The target was a bacterial enzyme of the catechol 2,3-dioxygenase-like lactoylglutathione lyase family. Its site was a largely helical surface where a nonpolar patch met several acidic side chains.

Target sequence: MTRVLRLHHVAIVVQDLEASTAWYSEHFGFVHQYDYSLPGSRATMLVHGEARIELIQAEGSTPITPQRQDVGTTLRSGGVNHLALGTDDLEATIALLEAAGVEIVIRPADVPNDSGDRFAFIRDNERMLVELLQPAV

Starting minibinder, 71 residues: RKMTLSELVREFKKAGADLAEAVPAFRAYAKEQGINFIIGDLLSKDHPDLRDAFIEFGQDYLDDFKKRKKQ

Predicted structure:
């Protein structure tokens, strides 16, 4: 018997579940899969292709810290750091997101190795850093 | 051959035209044709006809922009 493990989703704690759901839908085409609730929290699973993000609004949570909002300081604490989304056309993706009012933090650049991958960083609606990556062909 | 979305973006930059103006103009144009879309649709592989329509609109937008600059 063979079990196949794959990355299923990344969870993001947000301050406004409805606003973040709309933001990821508008900018990246994520669609609602389902909701659930636990004592003190509400969650929405969003899907785009095989990619899934889980947005969680929880009582007592605080906004993403300033340390995690800046590329210069975000690596100073351990744990899961950021979400990365793949694109086949990074320059066009960044141009359209910027045209839609999204803050561009790092404009398209080569990953500093021999892979040929290119990357950029933006901020989501709650200022969380999100990576966009174009794989080498 | 068809212009790609990346080529359109480069032509906007070369001409000094602003995508932040062109995208809302396309949204209004599409709405008149009965089409509502989200920005993610322009980026998605699932909507090639919408992407092609945006590229054609953008080329016309650029042509008109260039005519206005010559006045």

On the target, Ala92, Thr93, Ala95, Leu96, Ala99 and Ala100 formed the patch along one helix, bordered by Glu26 on another helix and by Asp88 and Asp89 in a loop. Each variant was made from the best design so far, the incumbent, and compared with it. All structures and binding effects were computed rather than measured, and may be mistaken.

## Variant 1: L19I and R27V

In the binder's second helix, Leu19 rested against target Ala95 and Arg27 formed a salt bridge with target Glu26. When L19I and R27V were tried together, predicted binding dropped sharply. The variant could not be placed reliably on the target. Valine cannot form the salt bridge, a plausible cost, but the pair did not separate the two swaps.

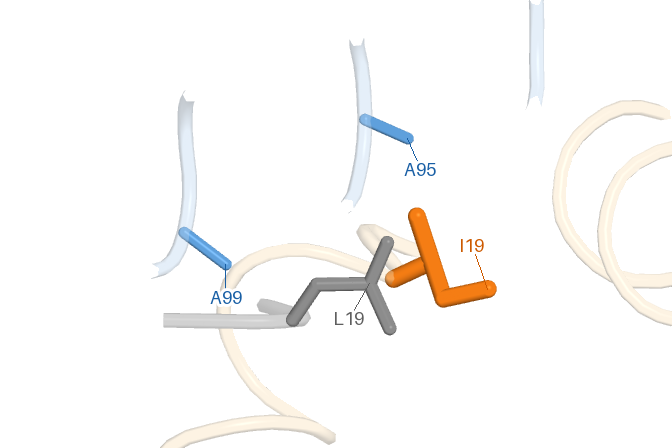
The L19I swap near target Ala95 and Ala99, with the old side chain gray, the new one orange and target residues blue. Throughout, dashed lines are the polar contacts of just the one model drawn; only those that persist from model to model count as bonds in the text.

## Variant 2: D64E

D64E lengthened an acidic side chain in the binder's fourth helix that had no stable contact with the target. The mutant was expected to bind about as well as the incumbent, which was retained. Glutamate also stayed clear of the target, and presumably mattered little because it kept the charge.

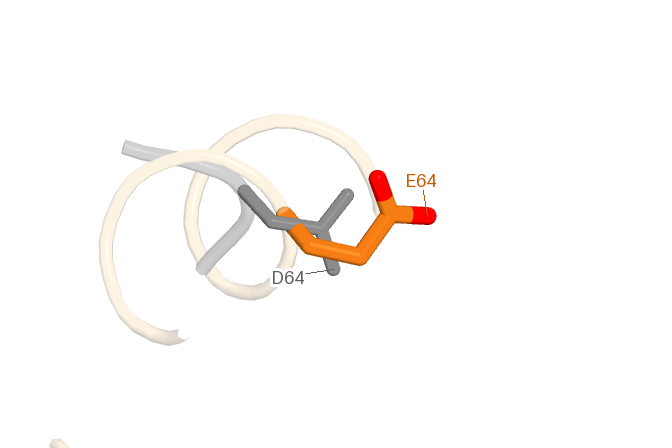
The D64E swap, with no target residue near enough to draw.

## Variant 3: I38S, G40T and L43Y

Binder Ile38 lay against target Glu26, Gly40 hydrogen-bonded to that residue backbone to backbone, and Leu43 touched target Thr93 and Leu96. The combination of I38S, G40T and L43Y was predicted to be strongly affinity-lowering. No dependable complex emerged. Threonine may have crowded the backbone approach, or tyrosine the patch, but no swap was isolated.

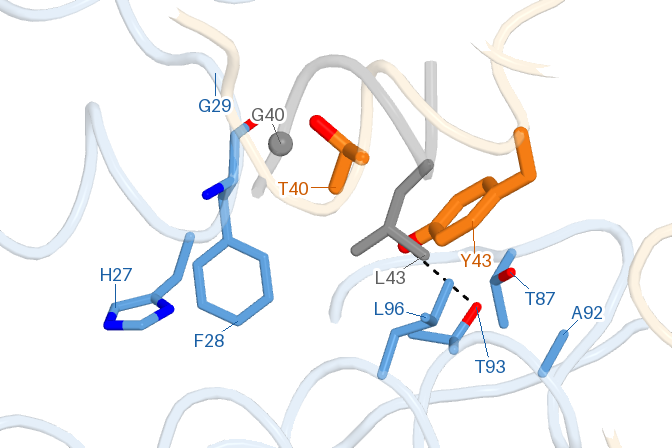
L43Y and G40T near target residues including His27, Phe28, Thr93 and Leu96.

## Variant 4: L19I

L19I was next tried alone, at the binder's contact with target Ala95, and modelled binding fell. The binding mode was uncertain. Isoleucine matches leucine in size but branches nearer the backbone, so shape or helix preference probably mattered. The steeper fall in variant 1 suggested that R27V had carried an additional cost.

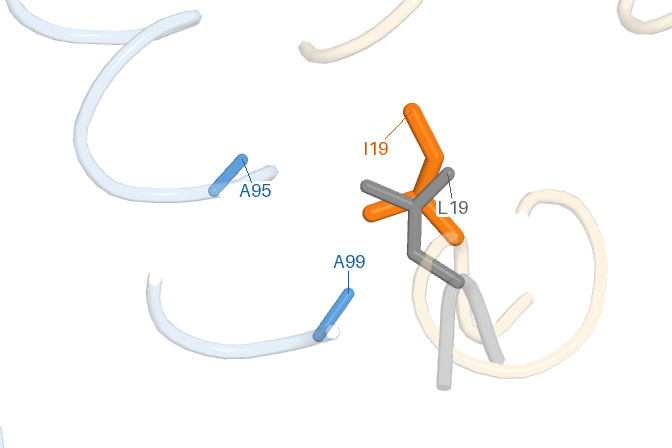
The L19I swap beside target Ala95 and Ala99.

## Variant 5: A20H

A20H replaced the small binder residue that sat against target Ala99. The mutant was expected to bind less avidly than the incumbent. Its position on the target was unresolved. Facing alanines let helices approach closely, and an imidazole ring may have held them apart.

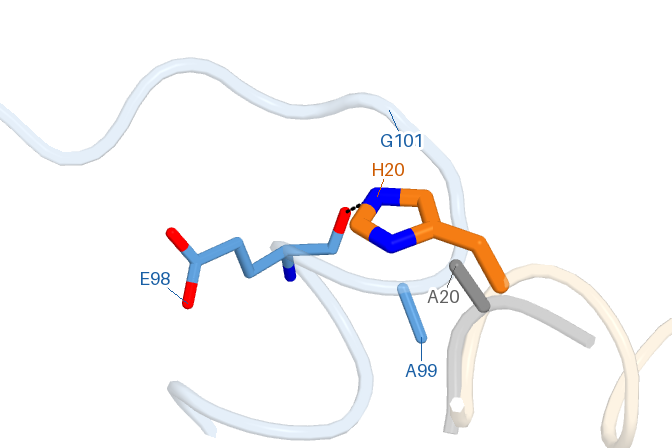
The A20H swap near target Glu98, Ala99 and Gly101.

## Variant 6: I39Y

Ile39, in the binder's third helix, touched target Glu26 and Ala100 and shared a backbone hydrogen bond with Glu26. I39Y was computed to be affinity-lowering. No trustworthy contacts could be read, although the aromatic ring may have been too bulky for the space between the target helices.

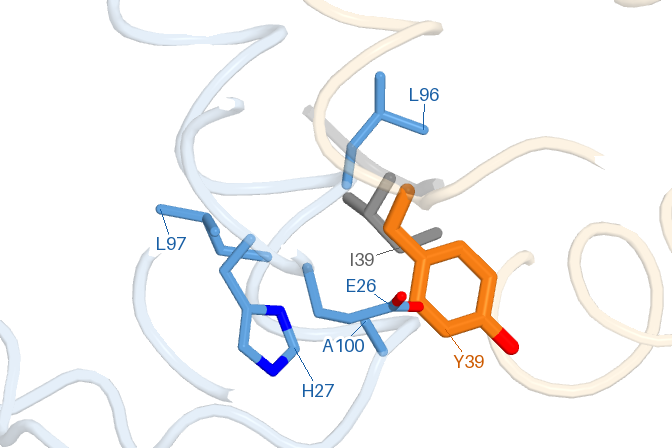
The I39Y swap among target Glu26, His27, Leu96, Leu97 and Ala100.

## Variant 7: S6V, I38V and F54Q

Binder Ser6 hydrogen-bonded to target Asp89, while Ile38 and Phe54 leaned on target Glu26 and Leu96, respectively. With S6V, I38V and F54Q, predicted binding fell steeply, and no convincing arrangement was found. Losing the serine hydroxyl or bringing a polar amide to the nonpolar patch could each have contributed.

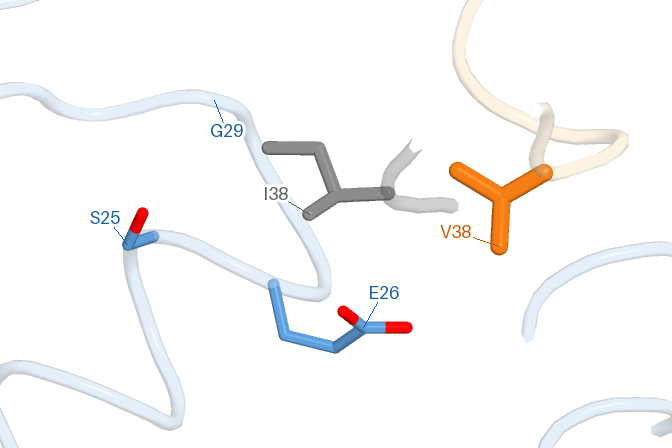
I38V near target Ser25, Glu26 and Gly29, with the variant laid onto the earlier design's pose.

## Variant 8: E21A, L43I and A53S

L43I altered the binder's contact with target Thr93 and Leu96, while E21A and A53S changed residues with no lasting target contact. The mutant was expected to bind much as the incumbent did, and was not adopted. Ile43 kept both partners, and binder Ile39 gained a contact with target Leu96. Position 43 apparently accepted another aliphatic shape, at least in this combination.

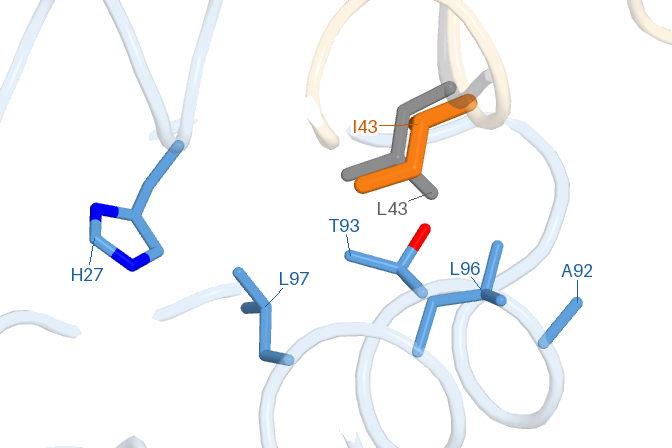
The L43I swap near target His27, Ala92, Thr93, Leu96 and Leu97.

## Variant 9: L19W

L19W put a large indole where the binder's leucine had met target Ala95. The variant was predicted to be affinity-lowering, and its placement was doubtful. Since both a rebranched and an enlarged side chain had fared worse, hydrophobicity alone seemed insufficient here.

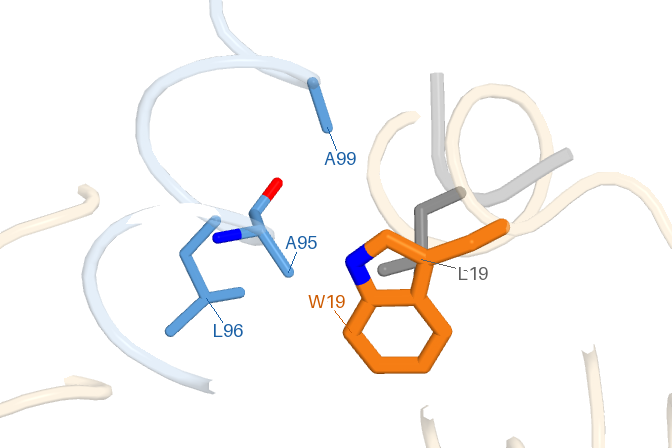
The L19W swap facing target Ala95, Leu96 and Ala99.

## Variant 10: V9L, I39K and F54V

Binder Val9 touched target Ala95, Ile39 spanned target Glu26 and Ala100, and Phe54 met target Leu96. When V9L, I39K and F54V were tried, modelled binding weakened greatly. Without a reliable complex, there was no evidence that lysine paired with target Glu26. Disturbing several nonpolar contacts at once was a possible cause.

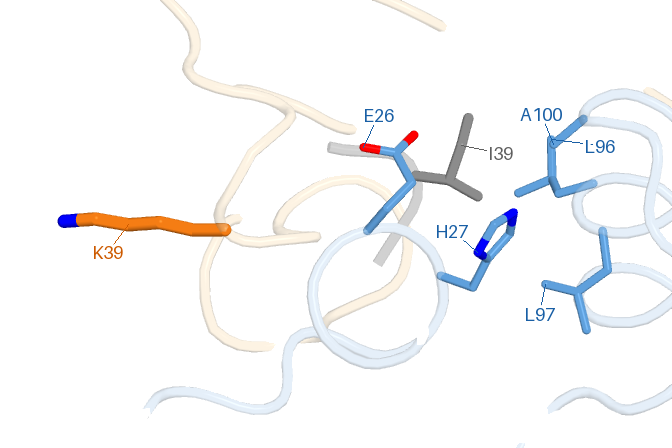
I39K near target Glu26, Leu96 and Ala100, with the variant superimposed on the earlier design's pose.

## Variant 11: L19F, A20V and V23F

L19F, A20V and V23F enlarged one face of the binder's second helix, where Leu19 met target Ala95, Ala20 met target Ala99, and Val23 grazed target Leu96 and Ala99. The mutant was expected to bind less avidly than the incumbent. It settled into no clear orientation, perhaps because the combined bulk prevented close helix packing.

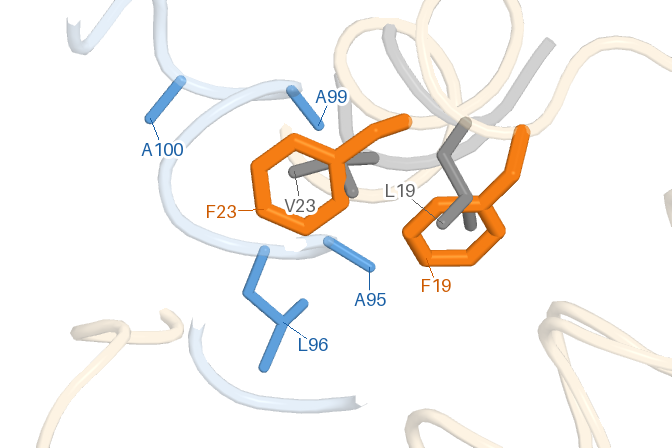
L19F and V23F opposite target Ala95, Leu96, Ala99 and Ala100.

## Variant 12: I39N

I39N placed a compact amide at the binder position that touched target Glu26 and Ala100. The variant was computed to be roughly affinity-preserving, and the incumbent stayed. Asn39 lost the Ala100 contact but kept its packing and backbone bond with Glu26, and formed further hydrogen bonds to that residue. Polar gains may have offset the nonpolar loss, without tyrosine's bulk.

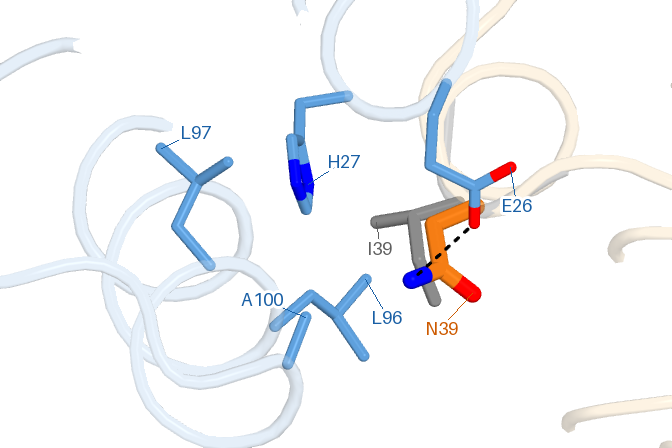
The I39N swap among target Glu26, His27, Leu96, Leu97 and Ala100.

## Variant 13: A20Y, I39F and K45R

Binder Ala20 met target Ala99, Ile39 met target Glu26 and Ala100, and Lys45 lay against target Asp88 in a salt bridge. With A20Y, I39F and K45R, predicted binding dropped sharply. The interface could not be defined. Arginine kept the charge, so the rings were likelier culprits, in line with variants 5 and 6, though neither was tested alone.

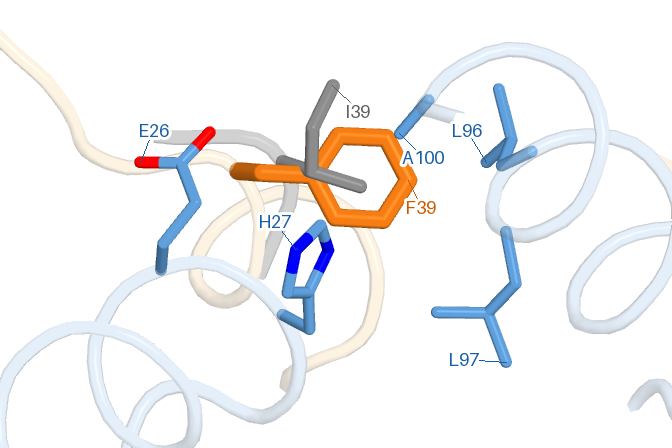
The I39F swap near target Glu26, His27, Leu96, Leu97 and Ala100.

## Variant 14: I38T

I38T changed the binder loop residue that rested on target Glu26, just before the third helix. The mutant was expected to bind far more avidly than the incumbent, and replaced it. Thr38 still touched Glu26, and binder Ile39 gained a contact with target Leu96. That contact had also appeared in variant 8 without net benefit, so the contacts did not readily explain so large a gain. Threonine often caps the start of a helix, and may have steadied the backbone that bonded to Glu26.

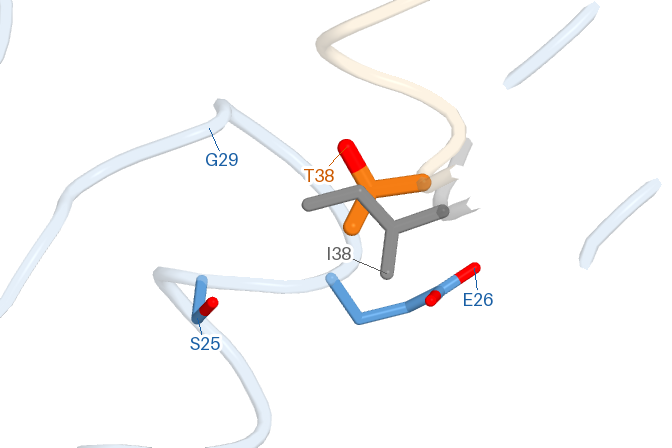
The I38T swap beside target Ser25, Glu26 and Gly29.

## Variant 15: L19F, A20V and L42S

On the Thr38 background, L19F, A20V and L42S changed binder residues that had touched target Ala95, Ala99 and Leu96, respectively. The variant was predicted to be strongly affinity-lowering, and yielded no credible complex. Serine may have removed nonpolar cover from Leu96, compounding any crowding from the swaps shared with variant 11.

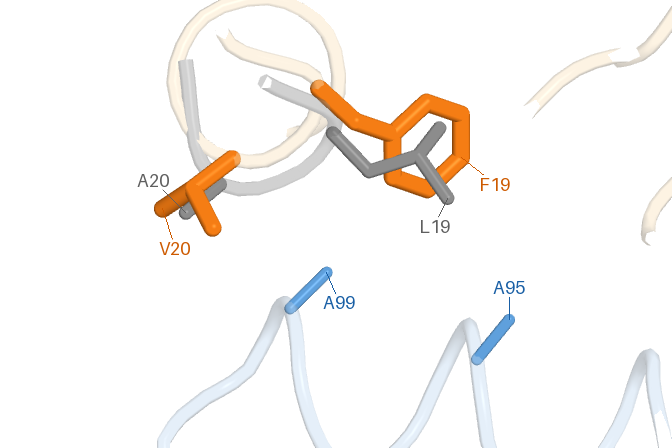
L19F and A20V facing target Ala95 and Ala99.

## Variant 16: L62V and K70G

Neither Leu62, in the binder's fourth helix, nor Lys70, near its end, engaged the target consistently. When L62V and K70G were tried, modelled binding rose, and both swaps joined I38T in the incumbent. The new residues also lay outside the interface, but binder Leu19 now reached target Leu96 and Ala99. A small shift of the helical bundle might have been responsible, though neither swap could be credited alone.

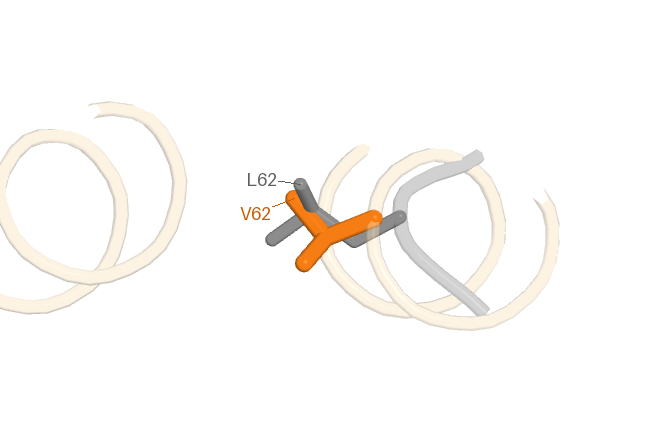
The L62V swap, with no target residue close enough to show.

## Variant 17: V23I, F37V and Q59M

Binder Val23 only brushed target Leu96 and Ala99, Phe37 skimmed target Glu26, and Gln59 had no stable target partner. The V23I, F37V and Q59M mutant was expected to bind more avidly than the incumbent, and succeeded it. Ile23 now sat against target Leu96, while Val37 and Met59 made no persistent target contact. Leu96 also regained binder Leu42 as a partner, but lost binder Leu19, Ile39 and Phe54. Isoleucine's extra carbon may have improved the fit, although its effect was not separated from the other swaps.

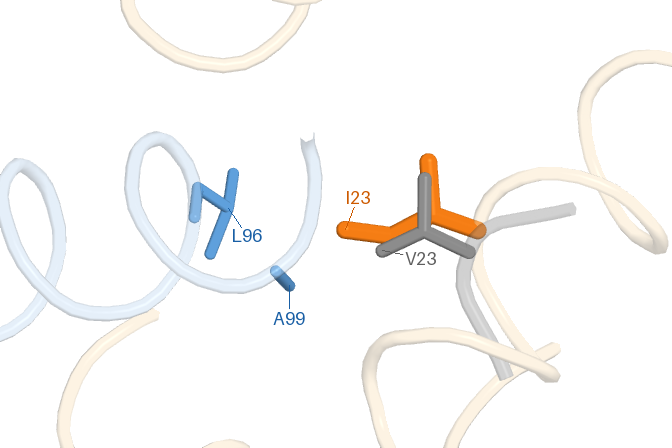
The V23I swap opposite target Leu96 and Ala99.

## Variant 18: E21A, S44D and D49K

Binder Ser44 lay at the edge of target His48, while Glu21 and Asp49 had no steady partners on the target. The combination of E21A, S44D and D49K was computed to be affinity-lowering, and was set aside. Asp44 still only grazed His48 and the other two remained unengaged, but binder Lys45 lost its packing against target Asp88. The new carboxylate may have distracted Lys45 or been repelled by the site's acidic rim, although all three swaps altered charge.

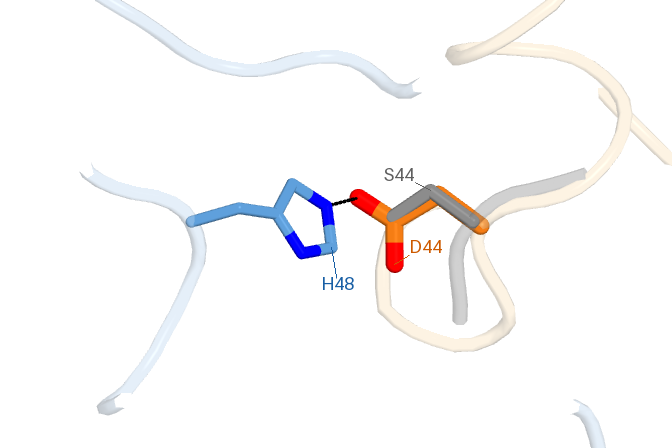
The S44D swap beside target His48.

## The preferred design and its interface

The best design overall was variant 17, which carried V23I, F37V, I38T, Q59M, L62V and K70G. It was predicted to bind far better than the starting design, with a confidently modelled interface.

Final sequence: RKMTLSELVREFKKAGADLAEAIPAFRAYAKEQGINVTIGDLLSKDHPDLRDAFIEFGMDYVDDFKKRKGQ

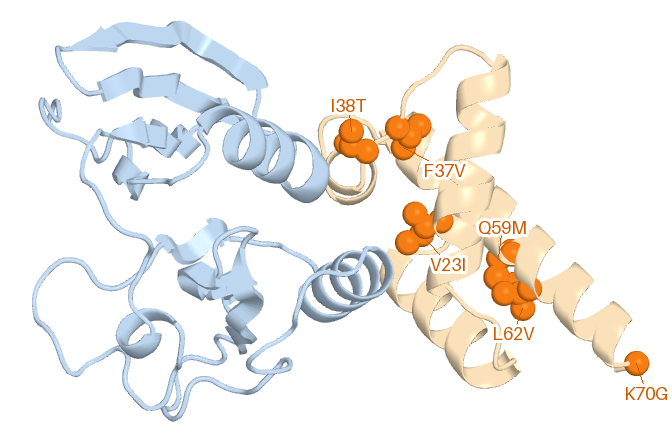
The whole final complex, with the target pale blue, the binder pale orange and side chains that differ from the start as orange spheres.

The predictions favored a closely fitted aliphatic surface over the target's alanine-rich helix. Binder Leu5, Ile23, Leu42 and Leu43 surrounded target Leu96, with Leu5 also reaching target Ala92 and Leu43 reaching target Thr93 and Leu97. Binder Val9, Leu19 and Ala20 covered target Ala95 and Ala99. Among the residues tried, leucine was preferred at position 19 and alanine at 20, whereas 43 appeared to tolerate isoleucine.

Around this patch, the favored design met the target's acids with polar partners: Arg27 for target Glu26, Lys45 for target Asp88 and Ser6 for target Asp89. Glu26 also bonded to the backbone of binder Ile39 and Gly40. Position 39 accepted isoleucine or asparagine, and a small, polar threonine at 38 gave the only predicted gain traceable to a single swap.

The predictions argued against rings at binder positions 19, 20 and 39. Less directly, because the swaps came in groups, they discouraged removing Arg27 or Ser6, enlarging Gly40, or putting polar residues at 42 and 54, near target Leu96. They favored keeping the close helix packing and its polar anchors, with refinement coming from modest changes beside and behind the interface.